The target is an NTP pyrophosphohydrolase from Bacillota, possibly just one domain of the protein.

Target sequence: MDYRRIRTQAIIMRGHHVLMVRTPGDHWMLPGGDAEEGETPEDALIRTVSFETGAEIKVIKHLTREKNVHEPYRLVLTFLGELESLSYDPSTYIGPLEVDWRSMRAPELKEEIYDKHLAGKERQ

The site has an acidic helical patch at target E42 and D43, hydrophobic strand residues including I6, L75, L77 and F79, and a basic group formed by R65, K67 and R74. The binder is a 70-residue minibinder that meets it with helices 2 and 3.

Starting binder: QVTEEQIEELAAELESLAERAGGRNDRVIRSIEIAKELIEDLKEEDDPDEKQELFEFIKEMIDALEEKLR

Co-folded model of the target and the binder:
Amino acid sequence: MDYRRIRTQAIIMRGHHVLMVRTPGDHWMLPGGDAEEGETPEDALIRTVSFETGAEIKVIKHLTREKNVHEPYRLVLTFLGELESLSYDPSTYIGPLEVDWRSMRAPELKEEIYDKHLAGKERQ
Amino acid sequence: QVTEEQIEELAAELESLAERAGGRNDRVIRSIEIAKELIEDLKEEDDPDEKQELFEFIKEMIDALEEKLR
């Protein structure tokens, strides 16, 4: 049964770089995924970020909540995550997702990441 | 259909969770704050099917938070 879901995603920073993922040839996006039945948003975030990137994070705070009006009802919750460790394991789950640090000084990412989720919210 | 009484009961369950958490678990506290925001979204949702789905999600979220406090 395919019900509408809440998606979680994390901003994980190292300086002015943010950790991002993509299917090759597609747009870069924040790591994360849908909450499963019986799962809190933070549990879902930690699980899916670990799965997609190998990053283990501590959730610092909730940043934004967005409603997608063009699809079946869906909320997107964006969190600030602090990197605790990052490992690479190409033998695990993921198909060919790319994981890379992307600069928020790039105009597109400044608008999509910093201005949208971080501006007006002090760092820590 | 989701009734005003059901929404009030959900809010009361969440407030009880907040009191029991008492600042002891930052993860639970942040999830409680998110749930409060979702209840406000629920009150404003006009589509009955979307309202029902959001209600069920918040209820599952509260149940999961209850488990974390036991």
């Amino acid at each position: 049964m395919d019900y509408r879901r809440i998606r979680t995603q994390a901003i994980i920073m190292r300086g002015h770089h943010v950790l991002m993922v993509r299917t090759p040839g597609d747009h870069w996006m924040l790591p994360g995924g849908d909450a499963e039945e019986g799962e809190t948003p933070e549990d879902a975030l930690i699980r899916t970020v670990s799965f997609e990137t190998g990053a283990e994070i501590k959730v610092i705070k909730h940043l934004t909540r967005e409603k997608n009006v063009h699809e079946p009802y869906r909320l997107v919750l964006t969190f600030l995550g602090e990197l605790e460790s990052l490992s690479y394991d190409p033998s695990t789950y993921i198909g060919p997702l790319e994981v890379d640090w992307r600069s928020m000084r790039a105009p597109e990412l400044k608008e999509e990441i910093y201005d949208k989720h971080l501006a007006g919210k002090e760092r820590q | 259909q989701v009734t005003e009484e059901q929404i009030e009961e959900l809010a009361a369950e969440l407030e009880s969770l907040a009191e029991r958490a008492g600042g002891r678990n930052d993860r639970v506290i942040r999830s409680i704050e998110i749930a409060k925001e979702l209840i406000e979204d629920l009150k404003e949702e006009d589509d009955p099917d979307e309202k029902q789905e959001l209600f069920e999600f918040i209820k599952e979220m509260i149940d999961a938070l209850e488990e974390k406090l036991r």

All structures and effects on binding here come from computation, and none has been measured. Each step mutates the parent, meaning the best binder so far.

## Step 1: E53D

E53D, in helix 3, is predicted to be tolerated. Glutamate rests against target R4, while the shorter aspartate only grazes target D2 and Y3, suggesting that the original contact contributes little. The parent is unchanged.

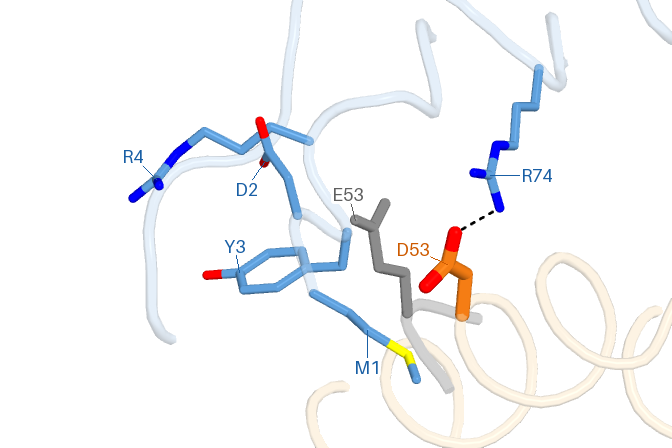
E53D near target D2, Y3 and R4, with the old side chain gray, the new one orange and target residues blue. Here and below, any dashes link polar atoms that lie close in one sampled model; the discussion ignores those that don't recur across predictions.

## Step 2: F57Y

F57Y, also in helix 3, leaves predicted affinity about the same. The ring stays on target I6 and trades target A35 for Y3. The added hydroxyl brings no evident benefit, and F57 stays.

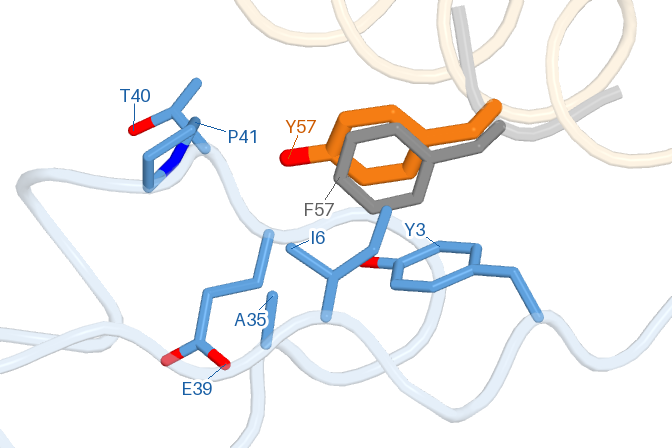
F57Y with target Y3, I6 and A35.

## Step 3: L38M

The predicted effect of L38M, in helix 2, is negative. Leucine only brushes target R65 and L75, yet the methionine variant cannot be placed reliably on the target. Such light contacts do not explain the loss. The parent keeps L38.

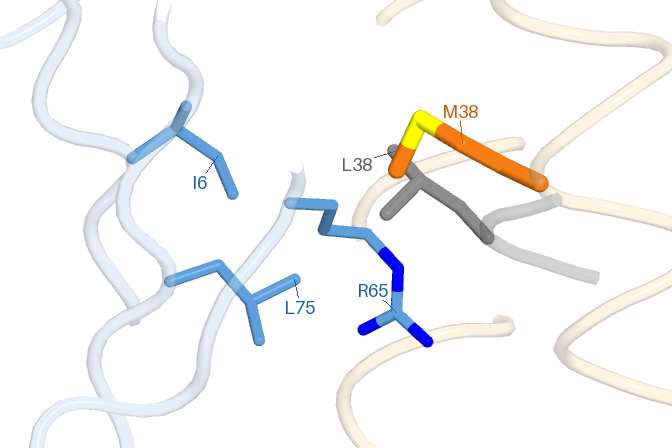
L38M beside target I6, R65 and L75.

## Step 4: L38R and L65F

Together, L38R and the helix 3 mutation L65F are predicted to be neutral. The binder sits differently: R38 finds no lasting partner, and position 65 moves from target T40 to P96. With the pose altered, this says little about either mutation in the original arrangement, and neither is kept.

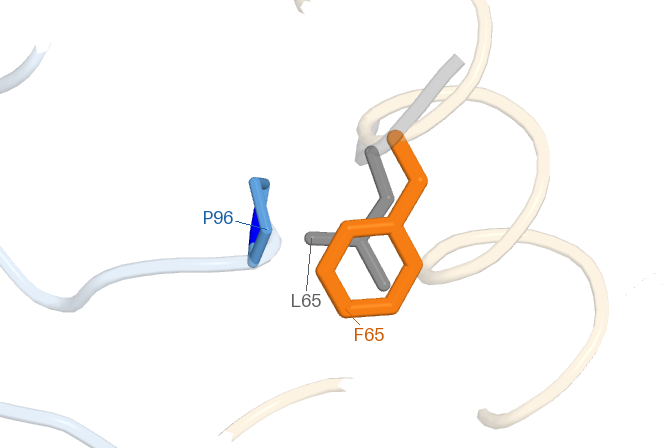
L65F near target P96, with the old binder laid onto the new pose.

## Step 5: E53F

Predicted affinity increases greatly with E53F. Where glutamate touched target R4, phenylalanine lies against target I6 and R74. Binder L38 and F57 also gain contact with target L75, and binder D49 forms a salt bridge with target R74.

An aromatic ring can cover both a branched hydrophobic side chain and part of an arginine, which probably seats helix 3 better. This becomes the parent.

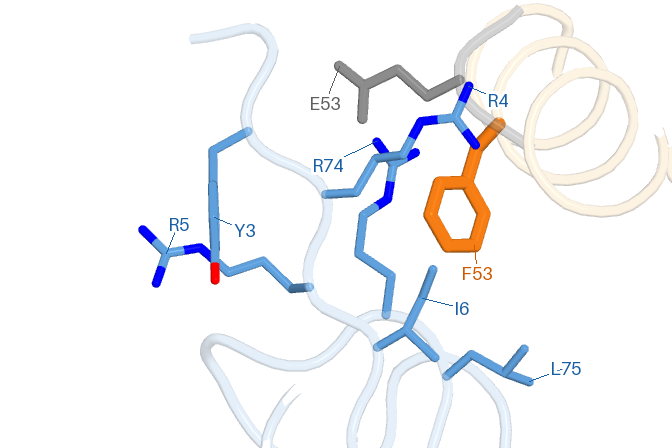
E53F among target R4, I6, R74 and L75.

## Step 6: R27N and D49E

The pair R27N and D49E is predicted to be advantageous. In helix 2, position 27 stays against target E42 and exchanges its salt bridge to target D43 for a hydrogen bond. In helix 3, the longer acid at 49 preserves the bridge to target R74. This step alone cannot divide the credit, and both mutations are carried forward.

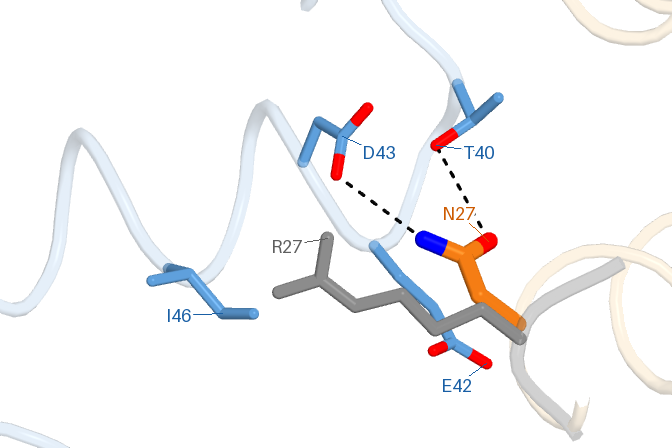
R27N beside target T40, E42 and D43.

## Step 7: R30M and F57W

Combining R30M in helix 2 with F57W has a strongly negative predicted effect. Arginine makes a salt bridge to target E42 and a hydrogen bond to the backbone of target V59. Methionine makes neither, although it touches more of the neighbouring strand. Tryptophan keeps target I6 and L75 and adds P41.

Binder N27 and E50 also lose their hydrogen bonds to target D43 and N68. Extra packing apparently fails to replace the polar links, though either mutation could be responsible. Both are dropped.

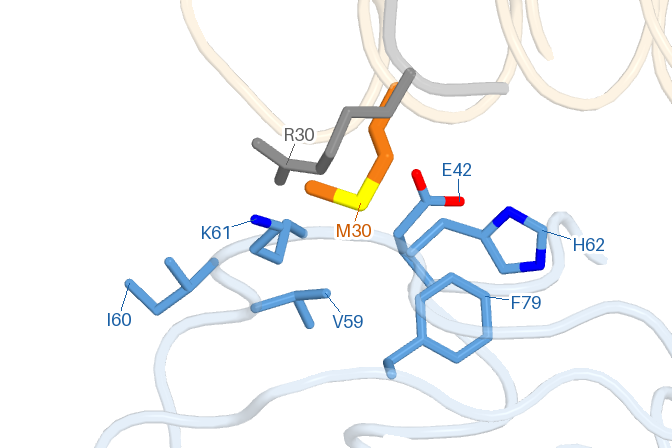
R30M with target E42, V59, H62 and F79.

## Step 8: R30Q

R30Q alone is predicted to be severely damaging. Glutamine only skims target E42 and I60 through H62, and the same hydrogen bonds from binder N27 and E50 disappear. New bonds from binder S31 to target E42 do not appear to compensate. Arginine, which stays, probably has the reach and charge to hold the target's acidic helix and adjacent strand at once.

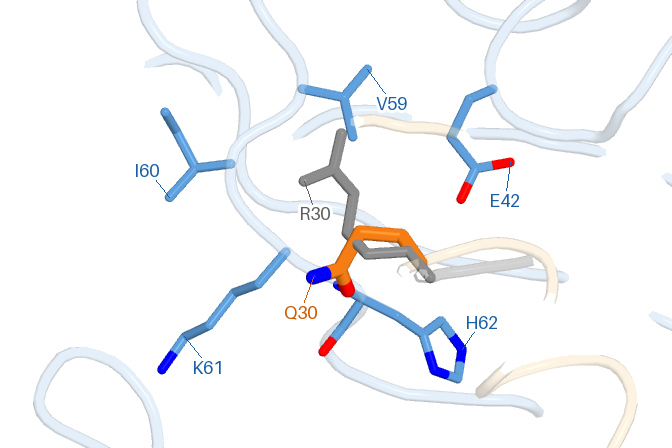
R30Q near target E42 and V59 through H62.

## Step 9: D41E

With D41E, in helix 2, predicted affinity decreases sharply. Both acids pair with target R65, but glutamate lacks aspartate's contact with target K67. Further away, binder N27 loses its bond to target D43, and binder R30 its packing against target E42 and V59. One extra methylene may displace the helix as the salt bridge is maintained. D41 is retained.

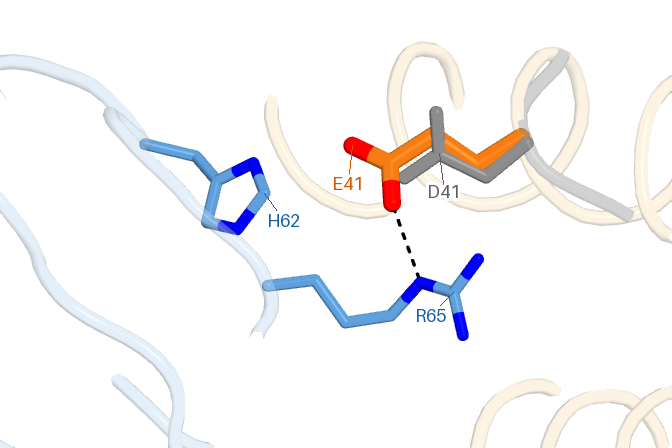
D41E with target H62 and R65, the old binder overlaid on the new pose.

## Step 10: E37Q

The predicted effect of E37Q, in helix 2, is strongly negative. Glutamate lies along target R65 and forms a salt bridge with it. Glutamine keeps the packing and instead hydrogen bonds to target H62 and R65. The charge pair is gone, but this modest exchange does not by itself explain so large a drop. The parent stands.

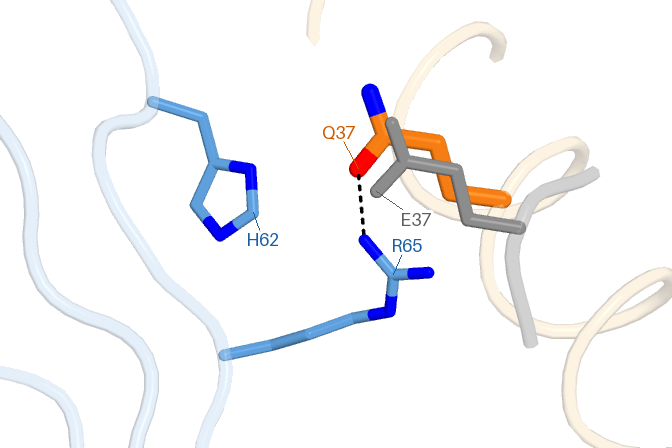
E37Q beside target H62 and R65.

## Step 11: L38Q and E49Q

L38Q with E49Q is predicted to be highly damaging. In the parent, L38 touches target L75 and E49 pairs with target R74, while the variant has no dependable bound arrangement. Losing either the hydrophobic contact or the charge could be the cause. Neither mutation is adopted.

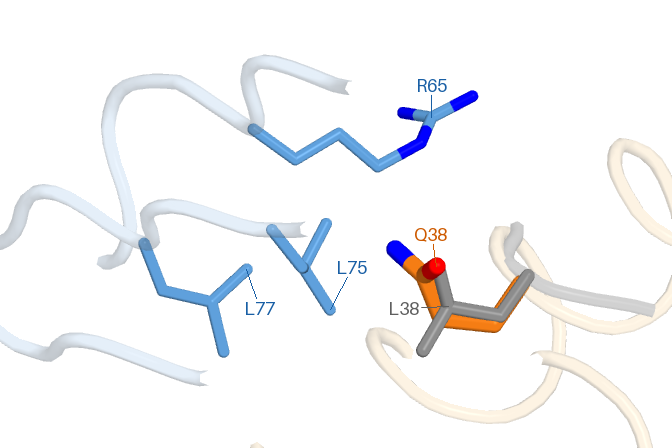
L38Q near target R65, L75 and L77, with the variant laid onto the earlier pose.

## Step 12: F53Y and K68R

Predicted affinity decreases steeply when F53Y and K68R are made together in helix 3. The parent's F53 contacts target I6, R74 and L75, whereas tyrosine retains only I6. Arginine at 68 preserves the salt bridge to target D43 but gives up target T40.

Contacts from binder N27 and L38 are lost too. A hydroxyl may fit poorly in the hydrophobic patch, but its effect is not isolated here. Both mutations are discarded.

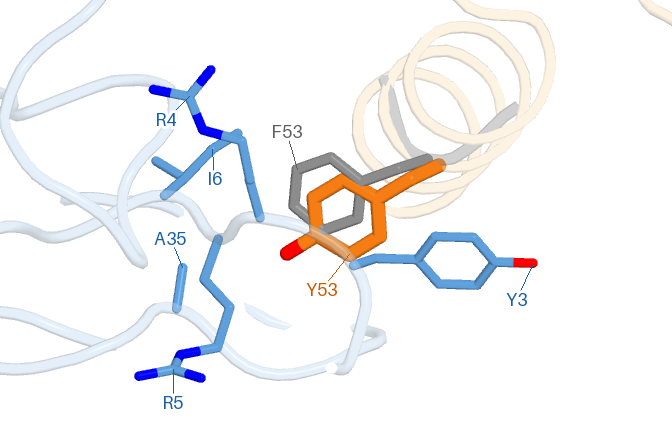
F53Y near target Y3 through I6, with the old binder overlaid on the new pose.

## Step 13: N27R

Restoring arginine with N27R has a negative predicted effect. A salt bridge to target D43 replaces the hydrogen bond, and binder E50 loses its bond to target N68. Since binder E49 is still present, this isolates a preference for asparagine, which remains. A compact polar group seems to suit this spot better, despite the surrounding acids.

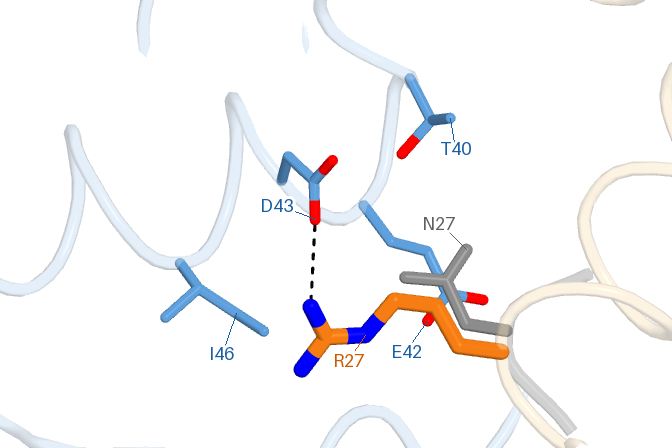
N27R with target T40, E42 and D43.

## Step 14: R30F

R30F is predicted to be damaging. The ring covers target E42 and V59 through K61, but cannot supply arginine's salt bridge or backbone hydrogen bond. Methionine and glutamine lack those links too, supporting the inference that they matter more than coverage. R30 stays.

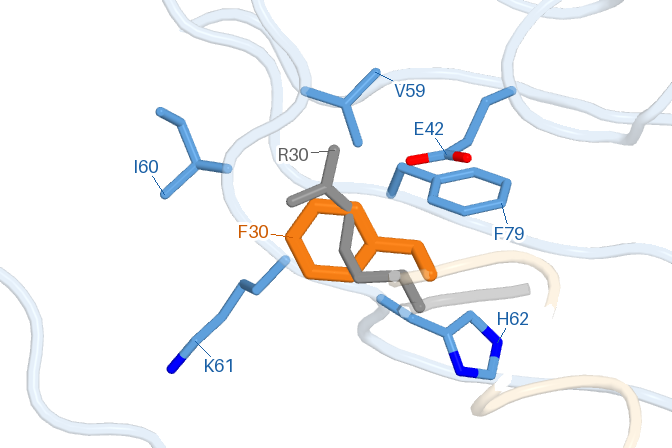
R30F against target E42, V59, I60 and K61.

## Step 15: E50Y

For E50Y, in helix 3, the predicted effect is positive. Glutamate has a hydrogen bond to target N68 and a salt bridge to target R74. Tyrosine instead lies against target K67 and R74 and hydrogen bonds to the latter's backbone, while binder F57 gains target L77.

Long basic side chains offer packing surface as well as charge, and tyrosine seems to use it well. The mutation joins the parent.

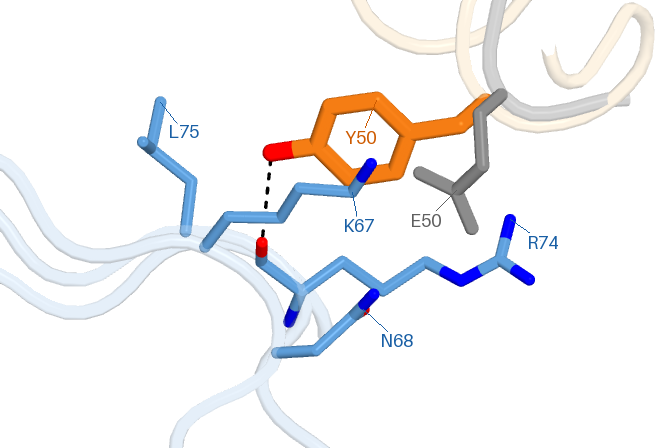
E50Y among target K67, N68 and R74.

## Step 16: E37L

Predicted affinity increases with E37L. Leucine keeps the packing against target R65 without a salt bridge, and binder E60 gains a hydrogen bond to target Y3. Charge is therefore not required at 37, and its loss alone cannot account for E37Q. Leucine may cover the arginine's hydrocarbon stem better than either polar residue. It is kept.

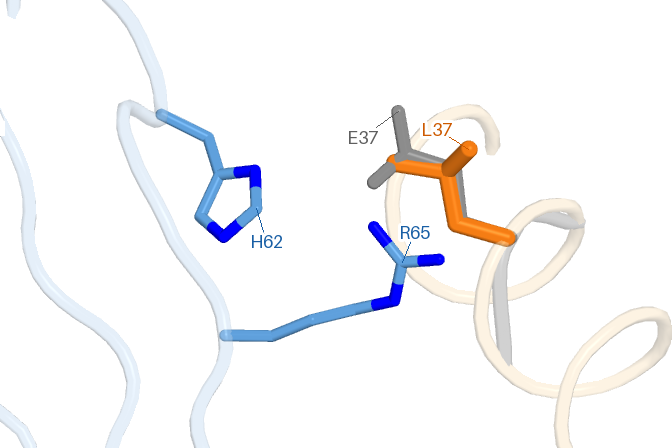
E37L beside target H62 and R65.

## What the target wants

The best design comes from step 16. It carries R27N, E37L, D49E, E50Y and E53F, and is predicted to bind far better than the starting binder.

Final binder: QVTEEQIEELAAELESLAERAGGRNDNVIRSIEIAKLLIEDLKEEDDPEYKQFLFEFIKEMIDALEEKLR

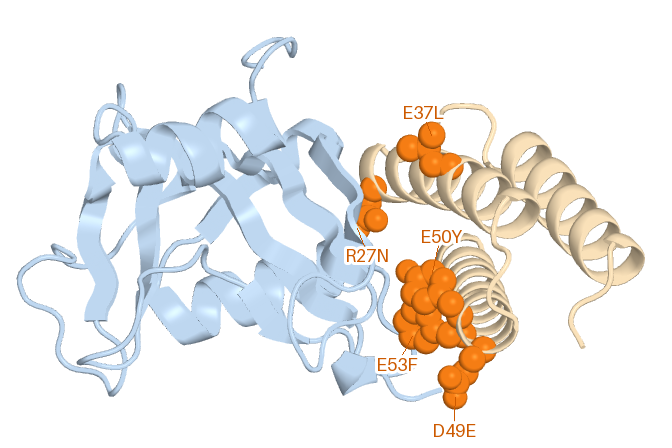
The final complex, with the target pale blue, the binder pale orange and the mutated side chains as orange spheres.

On binder helix 2, the predictions favor asparagine at 27 for target T40 and D43, and arginine at 30 for target E42 and the V59 backbone. Leucine at 37 and a short acid at 41 share target R65, while leucine at 38 meets target L75. Binder I34, never varied, covers target H62, L77 and F79.

On helix 3, they favor aromatic rings: phenylalanine at 53 over target I6, R74 and L75, tyrosine at 50 against target K67 and R74, and phenylalanine at 57, where tyrosine is tolerated in the starting design. Binder E45 and K68 add modelled salt bridges to target K67 and D43, respectively.

The predictions argue against replacing binder R30, lengthening D41, or using arginine at 27, glutamine at 37 or methionine at 38. F57W, L38Q, E49Q, F53Y and K68R are suspect only as members of pairs. Avoid choosing by charge alone, since several positions facing charged target residues fare better with a neutral side chain that fits.